The target is a response regulator receiver domain-containing protein from Cyclobacterium.

Target sequence: MEKRIFDLGGKKLLIVDDDPVVRLLLKITLTSWKNTLFEVAADGAAALKRVATTGYDLILMDLQMPVLDGFETARAIRSGQVGISNQNIPIIAISADLSEGAKAKCLHLGIDEFLLKPLDTTTLYGSIQFQLGDRLRPGNLG

Starting minibinder: SEKEEERRRSVAYTREILDEMAGSVRSREELEEFRRSSLRLLKEYLGRRDPELYRFMRRVFIEQLDKVERDLDRRLQ

Computed backbone of the complex, before any changes:
Amino acid sequence: MEKRIFDLGGKKLLIVDDDPVVRLLLKITLTSWKNTLFEVAADGAAALKRVATTGYDLILMDLQMPVLDGFETARAIRSGQVGISNQNIPIIAISADLSEGAKAKCLHLGIDEFLLKPLDTTTLYGSIQFQLGDRLRPGNLG
Amino acid sequence: SEKEEERRRSVAYTREILDEMAGSVRSREELEEFRRSSLRLLKEYLGRRDPELYRFMRRVFIEQLDKVERDLDRRLQ
């Protein structure tokens, strides 16, 4: 397998997932990426607290979590509950369930993209780049 | 090197999460399911993408999960 260089140009991600192993594996994955900052939260309530106090460029969010789920968390962000400046942060949902009902609910709440677990690193990078814009795409050297 | 630093951080993340886990696991059944699911997820996320990192991290996971099991055994005594 060829290794690719993934580089987010200094952007900062928030990873929200209640499964400690998924959080760990995403941290391991993102640690291999260049110029990529990230923090983690174990549930929606913790995520909202972080968003209220820290600027993030994109949120990777599990939909099914205890305390406050991913749909409720997205709704709070989109409504301005944690600041008008944060309303439009790109949100990529990650889920074991991408049924049409879940997709429709995500679209209604303004969740920007939906990825199925387990996450493929190349697909994840492409989705993040798409949501952040073309200026972060590495050249074809990689 | 960047590769060595990447591995050092990955070990640190693993230790941090699994140490946190030690305080939350309540039964052998819960631990066994966690061991099974975590090793399966590790293979799914890293196994094909980076086999060398996968084999290294697998040893790290097993070592830490064995520690969690020993700590659980003491709490259940």

All structures and binding outcomes here come from computation, not from experiment.

Step 1 makes the change D50N in a binder loop, and predicted binding stays about level with the start. D50 forms a salt bridge with target K3, whereas the neutral N50 only grazes target K3 and S32. That charge pair seems to contribute little. The start remains the running best.

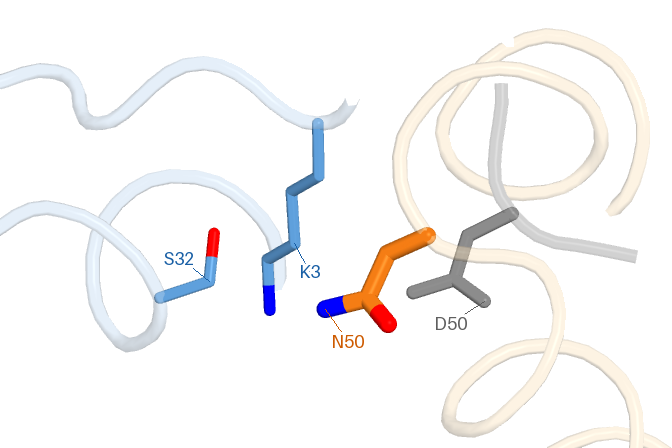
D50N beside target K3 and S32, with the old side chain in gray, the new one in orange and target residues in blue. In every panel, a dashed line is a polar contact in that particular model; the discussion ignores those that don't recur across predictions.

Step 2, T14M+Y45M, is predicted to weaken binding. In the running best, T14 on binder helix 1 rests against target L24, and Y45 on helix 2 lies across target L25, L26, P118 and L119. The variant cannot be placed reliably on the target. Removing a ring from that nonpolar patch is a plausible cause, but this step cannot separate the two changes, and neither is kept.

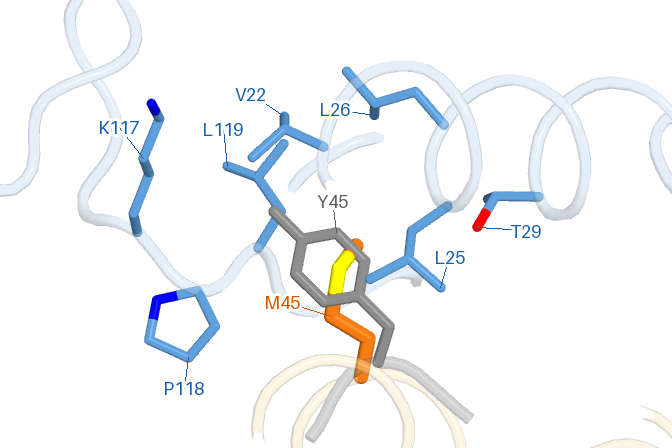
Y45M with target V22, L25, L26, T29, K117, P118 and L119.

Step 3 tries Y45L alone, and predicted binding weakens. The tyrosine's packing against target L25, L26, P118 and L119 gives way to an uncertain binding arrangement. Leucine is nonpolar but shorter and not flat, which suggests that this patch needs the reach or shape of a ring as well as hydrophobicity. Y45 stays.

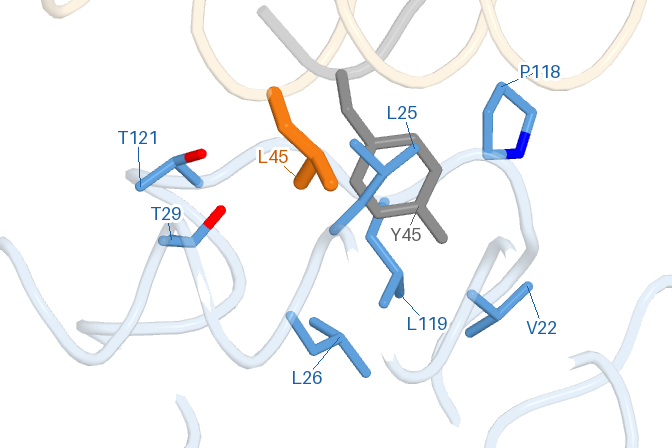
Y45L with target V22, L25, L26, T29, P118, L119 and T121.

In step 4, D50E leaves predicted binding essentially unchanged. The longer glutamate preserves the salt bridge to target K3 and also packs against that lysine. Since neither removing the charge nor extending it matters much, this loop position looks tolerant. The running best keeps D50.

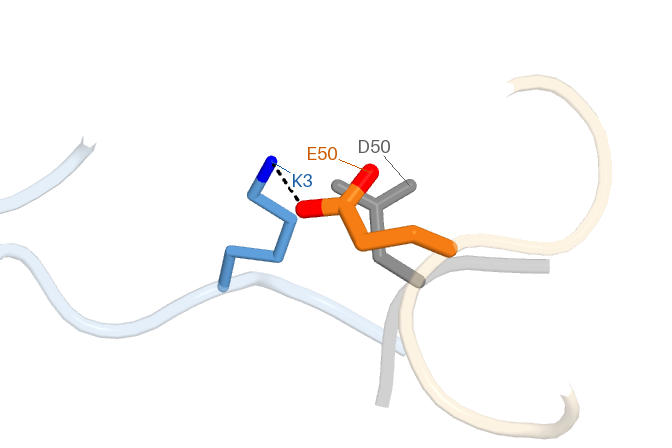
D50E next to target K3.

Step 5, F34L on helix 2, is predicted to strengthen binding. F34 packs against target V21; the smaller L34 hardly reaches it, while binder M21 gains contact with that valine. Trimming the ring may let neighboring side chains settle better around this nonpolar spot. The variant becomes the running best.

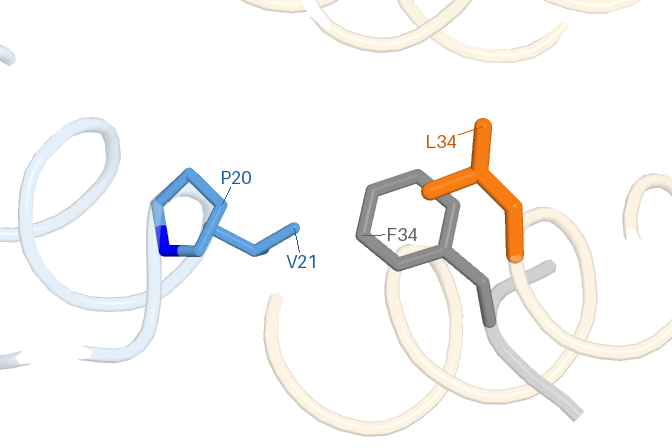
F34L near target P20 and V21.

With L41V+L53W in step 6, predicted binding weakens sharply. Beforehand, L41 on helix 2 sits against target V21 and L25, and L53 on helix 3 just brushes target I28. Afterward there is no dependable model of the complex. Valine may fall short of the target, or tryptophan may crowd its surroundings. Both changes are dropped.

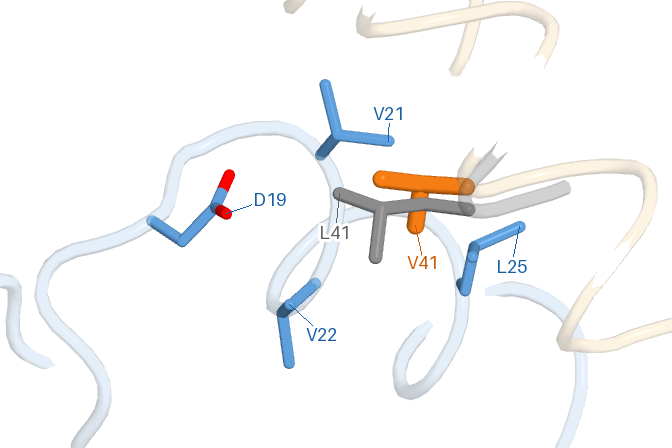
L41V with target D19, V21, V22 and L25.

Step 7 puts E52W on helix 3 and is predicted to weaken binding. Neither glutamate nor tryptophan holds a consistent contact with the target here. Elsewhere, binder R49 gains packing against target T121, but the contacts do not explain the decline. E52 stays.

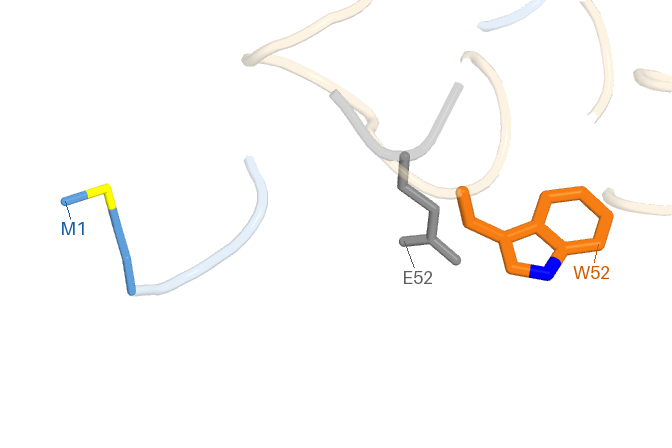
E52W shown with target M1.

Step 8, I17A+R49A, is predicted to strengthen binding greatly. On helix 1, I17 touches target P20 and L24, and A17 retains only L24. On helix 2, R49 gives up a salt bridge with target D120, leaving A49 in faint contact with target T121. Binder M57 also gains packing against target I28. Smaller side chains may let the helices seat more comfortably, though neither change can be credited alone. Both join F34L in the running best.

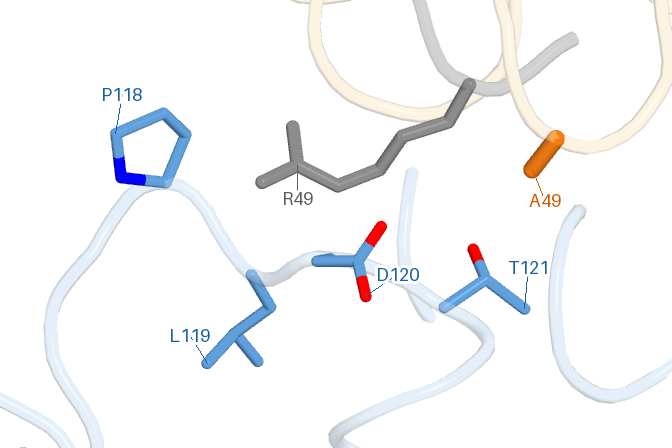
R49A with target P118, L119, D120 and T121.

Step 9 combines S10W+L41F, and binding is predicted to weaken greatly. In the running best, S10 on helix 1 lies against target I28 and L41 against target V21. The variant has no trustworthy placement. Each change adds bulk where the proteins already meet, so crowding at either site is a reasonable guess. The pair is set aside.

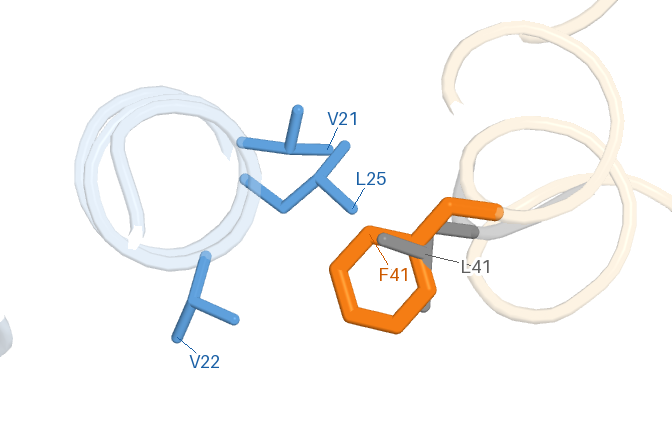
L41F with target V21, V22 and L25.

In step 10, L42M on helix 2 is predicted to weaken binding. Both side chains pack against target L25, but binder E6 loses a salt bridge with target K34, and binder F61 loses contact with target I28. The branched leucine may hold the binder at an angle that flexible methionine does not maintain. L42 is retained.

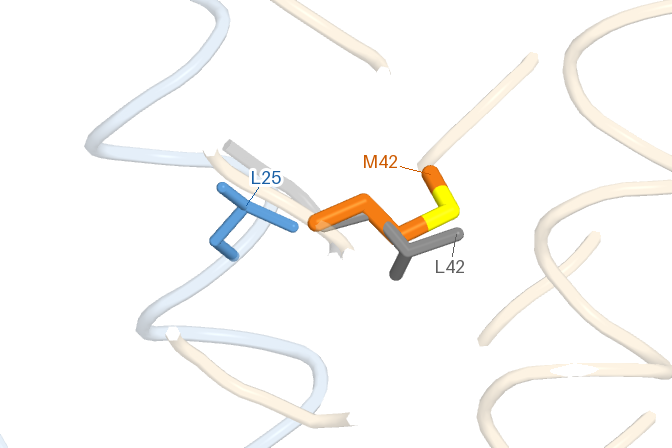
L42M beside target L25.

Step 11, Y45F, makes no appreciable difference to predicted binding. F45 still covers target L25, L26 and L119, loses P118, and makes a backbone hydrogen bond with target T121. Binder K3 also comes near the like-charged target K3. Set beside Y45L, this suggests that the aromatic ring matters more than its hydroxyl. The running best keeps Y45.

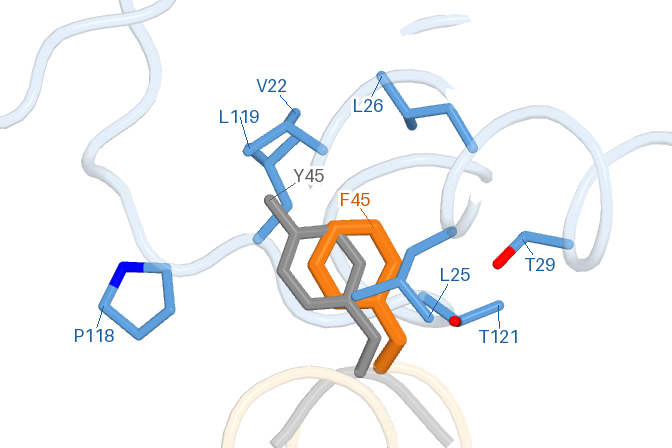
Y45F with target V22, L25, L26, T29, P118, L119 and T121.

Step 12 introduces L18F on helix 1, and predicted binding strengthens. L18 has no lasting contact with the target, while the larger F18 just reaches target L24. Binder M57 and F61 both lose their packing against target I28. The ring may fill space at the edge of the nonpolar interface, although so light a contact hardly explains the gain. L18F is carried forward.

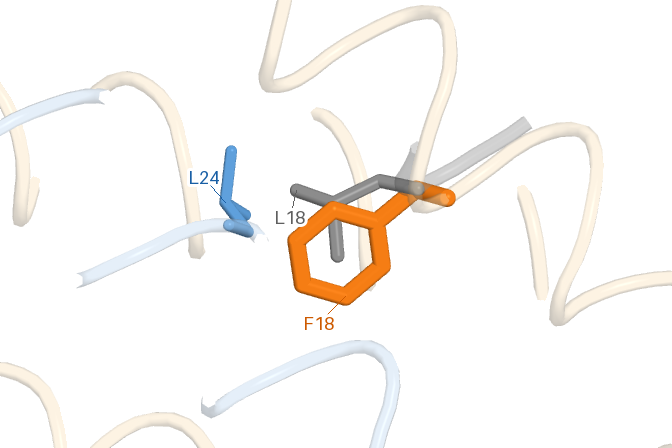
L18F beside target L24.

Step 13, F18I+M21K on helix 1, is predicted to weaken binding substantially. I18 no longer reaches target L24. Binder M21 covers target P20 and V21, whereas K21 packs against target D19 and P20 and forms a salt bridge with D19. Binder A17 and E20 gain contact with target P20, as does binder L41 with target V22. Farther along, binder E2 loses its salt bridge to target K34, and binder E6 leaves target T31 and S32. The new charge pair apparently cannot make up for what is lost, though either change could be responsible. Neither is kept.

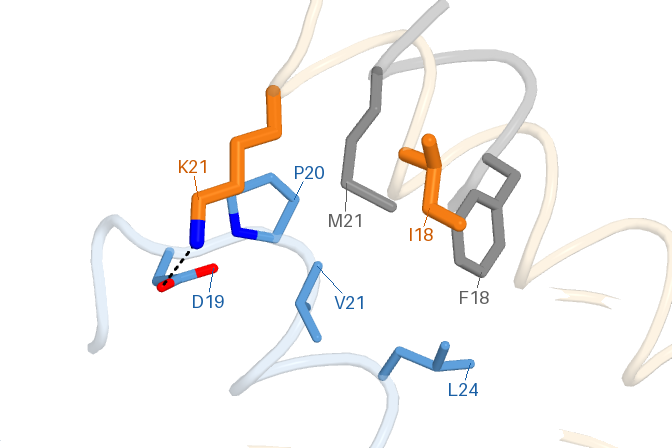
F18I+M21K with target D19, P20, V21 and L24.

For F61W on helix 3, step 14, predicted binding holds steady. F61 packs against target L24, and the broader W61 extends to target V21 and L25 as well, while binder Y45 loses target L26. The gains and the loss may offset each other. F61 stays.

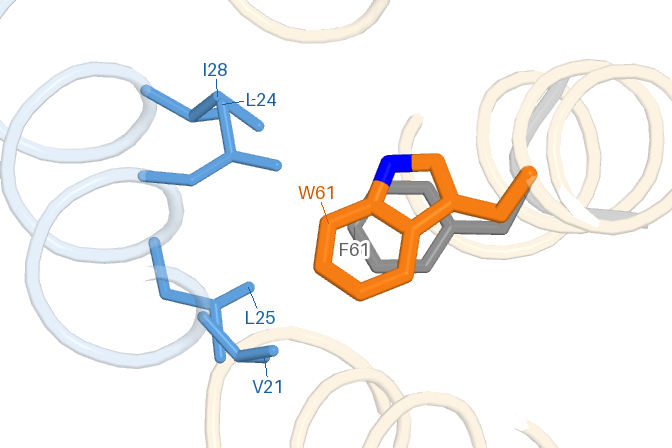
F61W with target V21, L24, L25 and I28.

Step 15 tests T14F+L41T, which is predicted to weaken binding severely. T14 meets target L24 and L41 meets target V21 in the running best, but the variant's position is too uncertain for contacts to be read. A ring may be too large at position 14, and threonine too short and polar at position 41. The running best is unchanged.

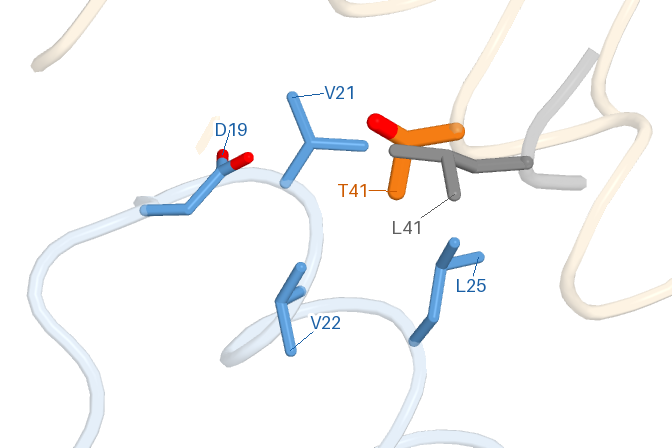
L41T with target D19, V21, V22 and L25.

Step 16 places E44V+L46K on helix 2, and a large weakening of binding is predicted. E44 rests against target P118, and L46 lightly touches target I28 and T29. No convincing complex emerges with the changes. Lysine may bring a charge into largely nonpolar surroundings, while valine shortens the reach toward P118 and suits a helix less well. Both are discarded, with their separate effects unknown.

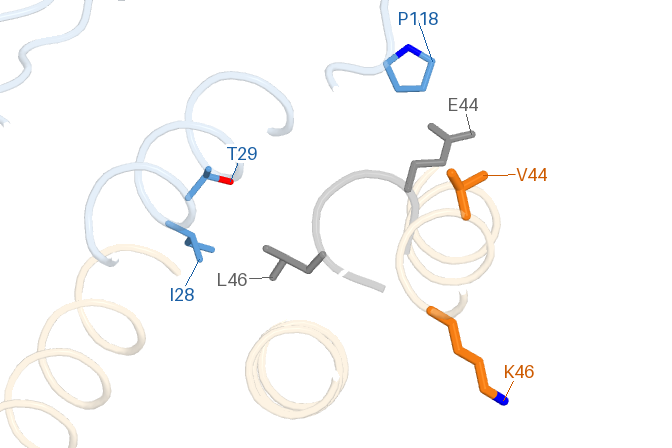
E44V+L46K laid onto the earlier design's pose, with target I28, T29 and P118.

In step 17, Y13E on helix 1 is predicted to weaken binding. Y13 packs against target K27 and F38, and E13 replaces that packing with a salt bridge to K27. A ring lying against the lysine's hydrocarbon stem and the phenylalanine appears to be worth more than a charge pair. Y13 is retained.

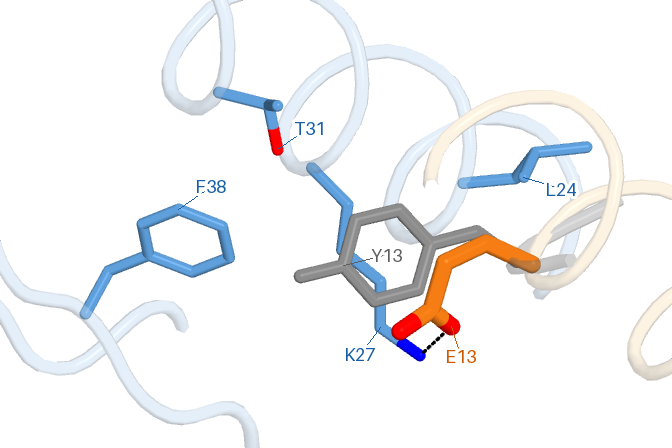
Y13E with target L24, K27, T31 and F38.

Step 18, E20D on helix 1, leaves predicted binding about the same. E20 only skims target R23, and the shorter D20 has no regular partner on the target. This peripheral contact seems dispensable, and the running best keeps E20.

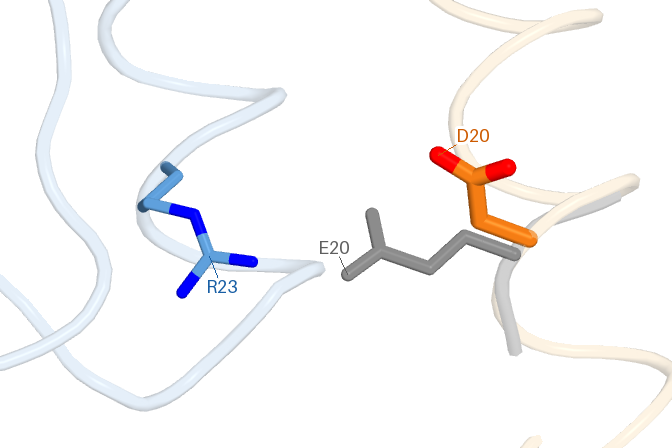
E20D near target R23.

The best design overall carries I17A+L18F+F34L+R49A. Its interface is modelled with confidence, and it is predicted to bind much more strongly than the start.

Final sequence: SEKEEERRRSVAYTREAFDEMAGSVRSREELEELRRSSLRLLKEYLGRADPELYRFMRRVFIEQLDKVERDLDRRLQ

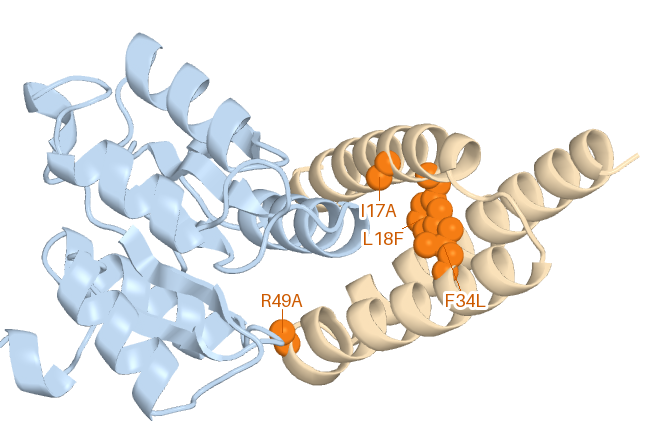
The whole final complex, with the target in pale blue, the binder in pale orange and the side chains that differ from the start as orange spheres.

The predictions favor a binder that covers the target's nonpolar helical face at P20, V21, L24, L25 and I28 with side chains of closely matched size. On the binder, that means an aromatic ring at position 45, either tyrosine or phenylalanine, against target L25 and L26, and tyrosine at 13 against target K27 and F38. Leucine is preferred to methionine at binder position 42. Binder S10, T14, M21 and L41 also line the interface and look worth keeping, although they are only ever changed in pairs. Around them, the predictions favor phenylalanine at 18, leucine at 34, and alanines at 17 and 49 taken together, while positions 20, 50 and 61 accept the similar residues tried.

The predictions disfavor replacing the ring at binder position 45 with an aliphatic side chain, and putting tryptophan at 52. With the caution that paired changes require, they also argue against bulk at 10 or 14, replacing the leucine at 41, and lysine at 21 or 46. Salt bridges appear to be a poor substitute for well-fitted nonpolar packing on this target.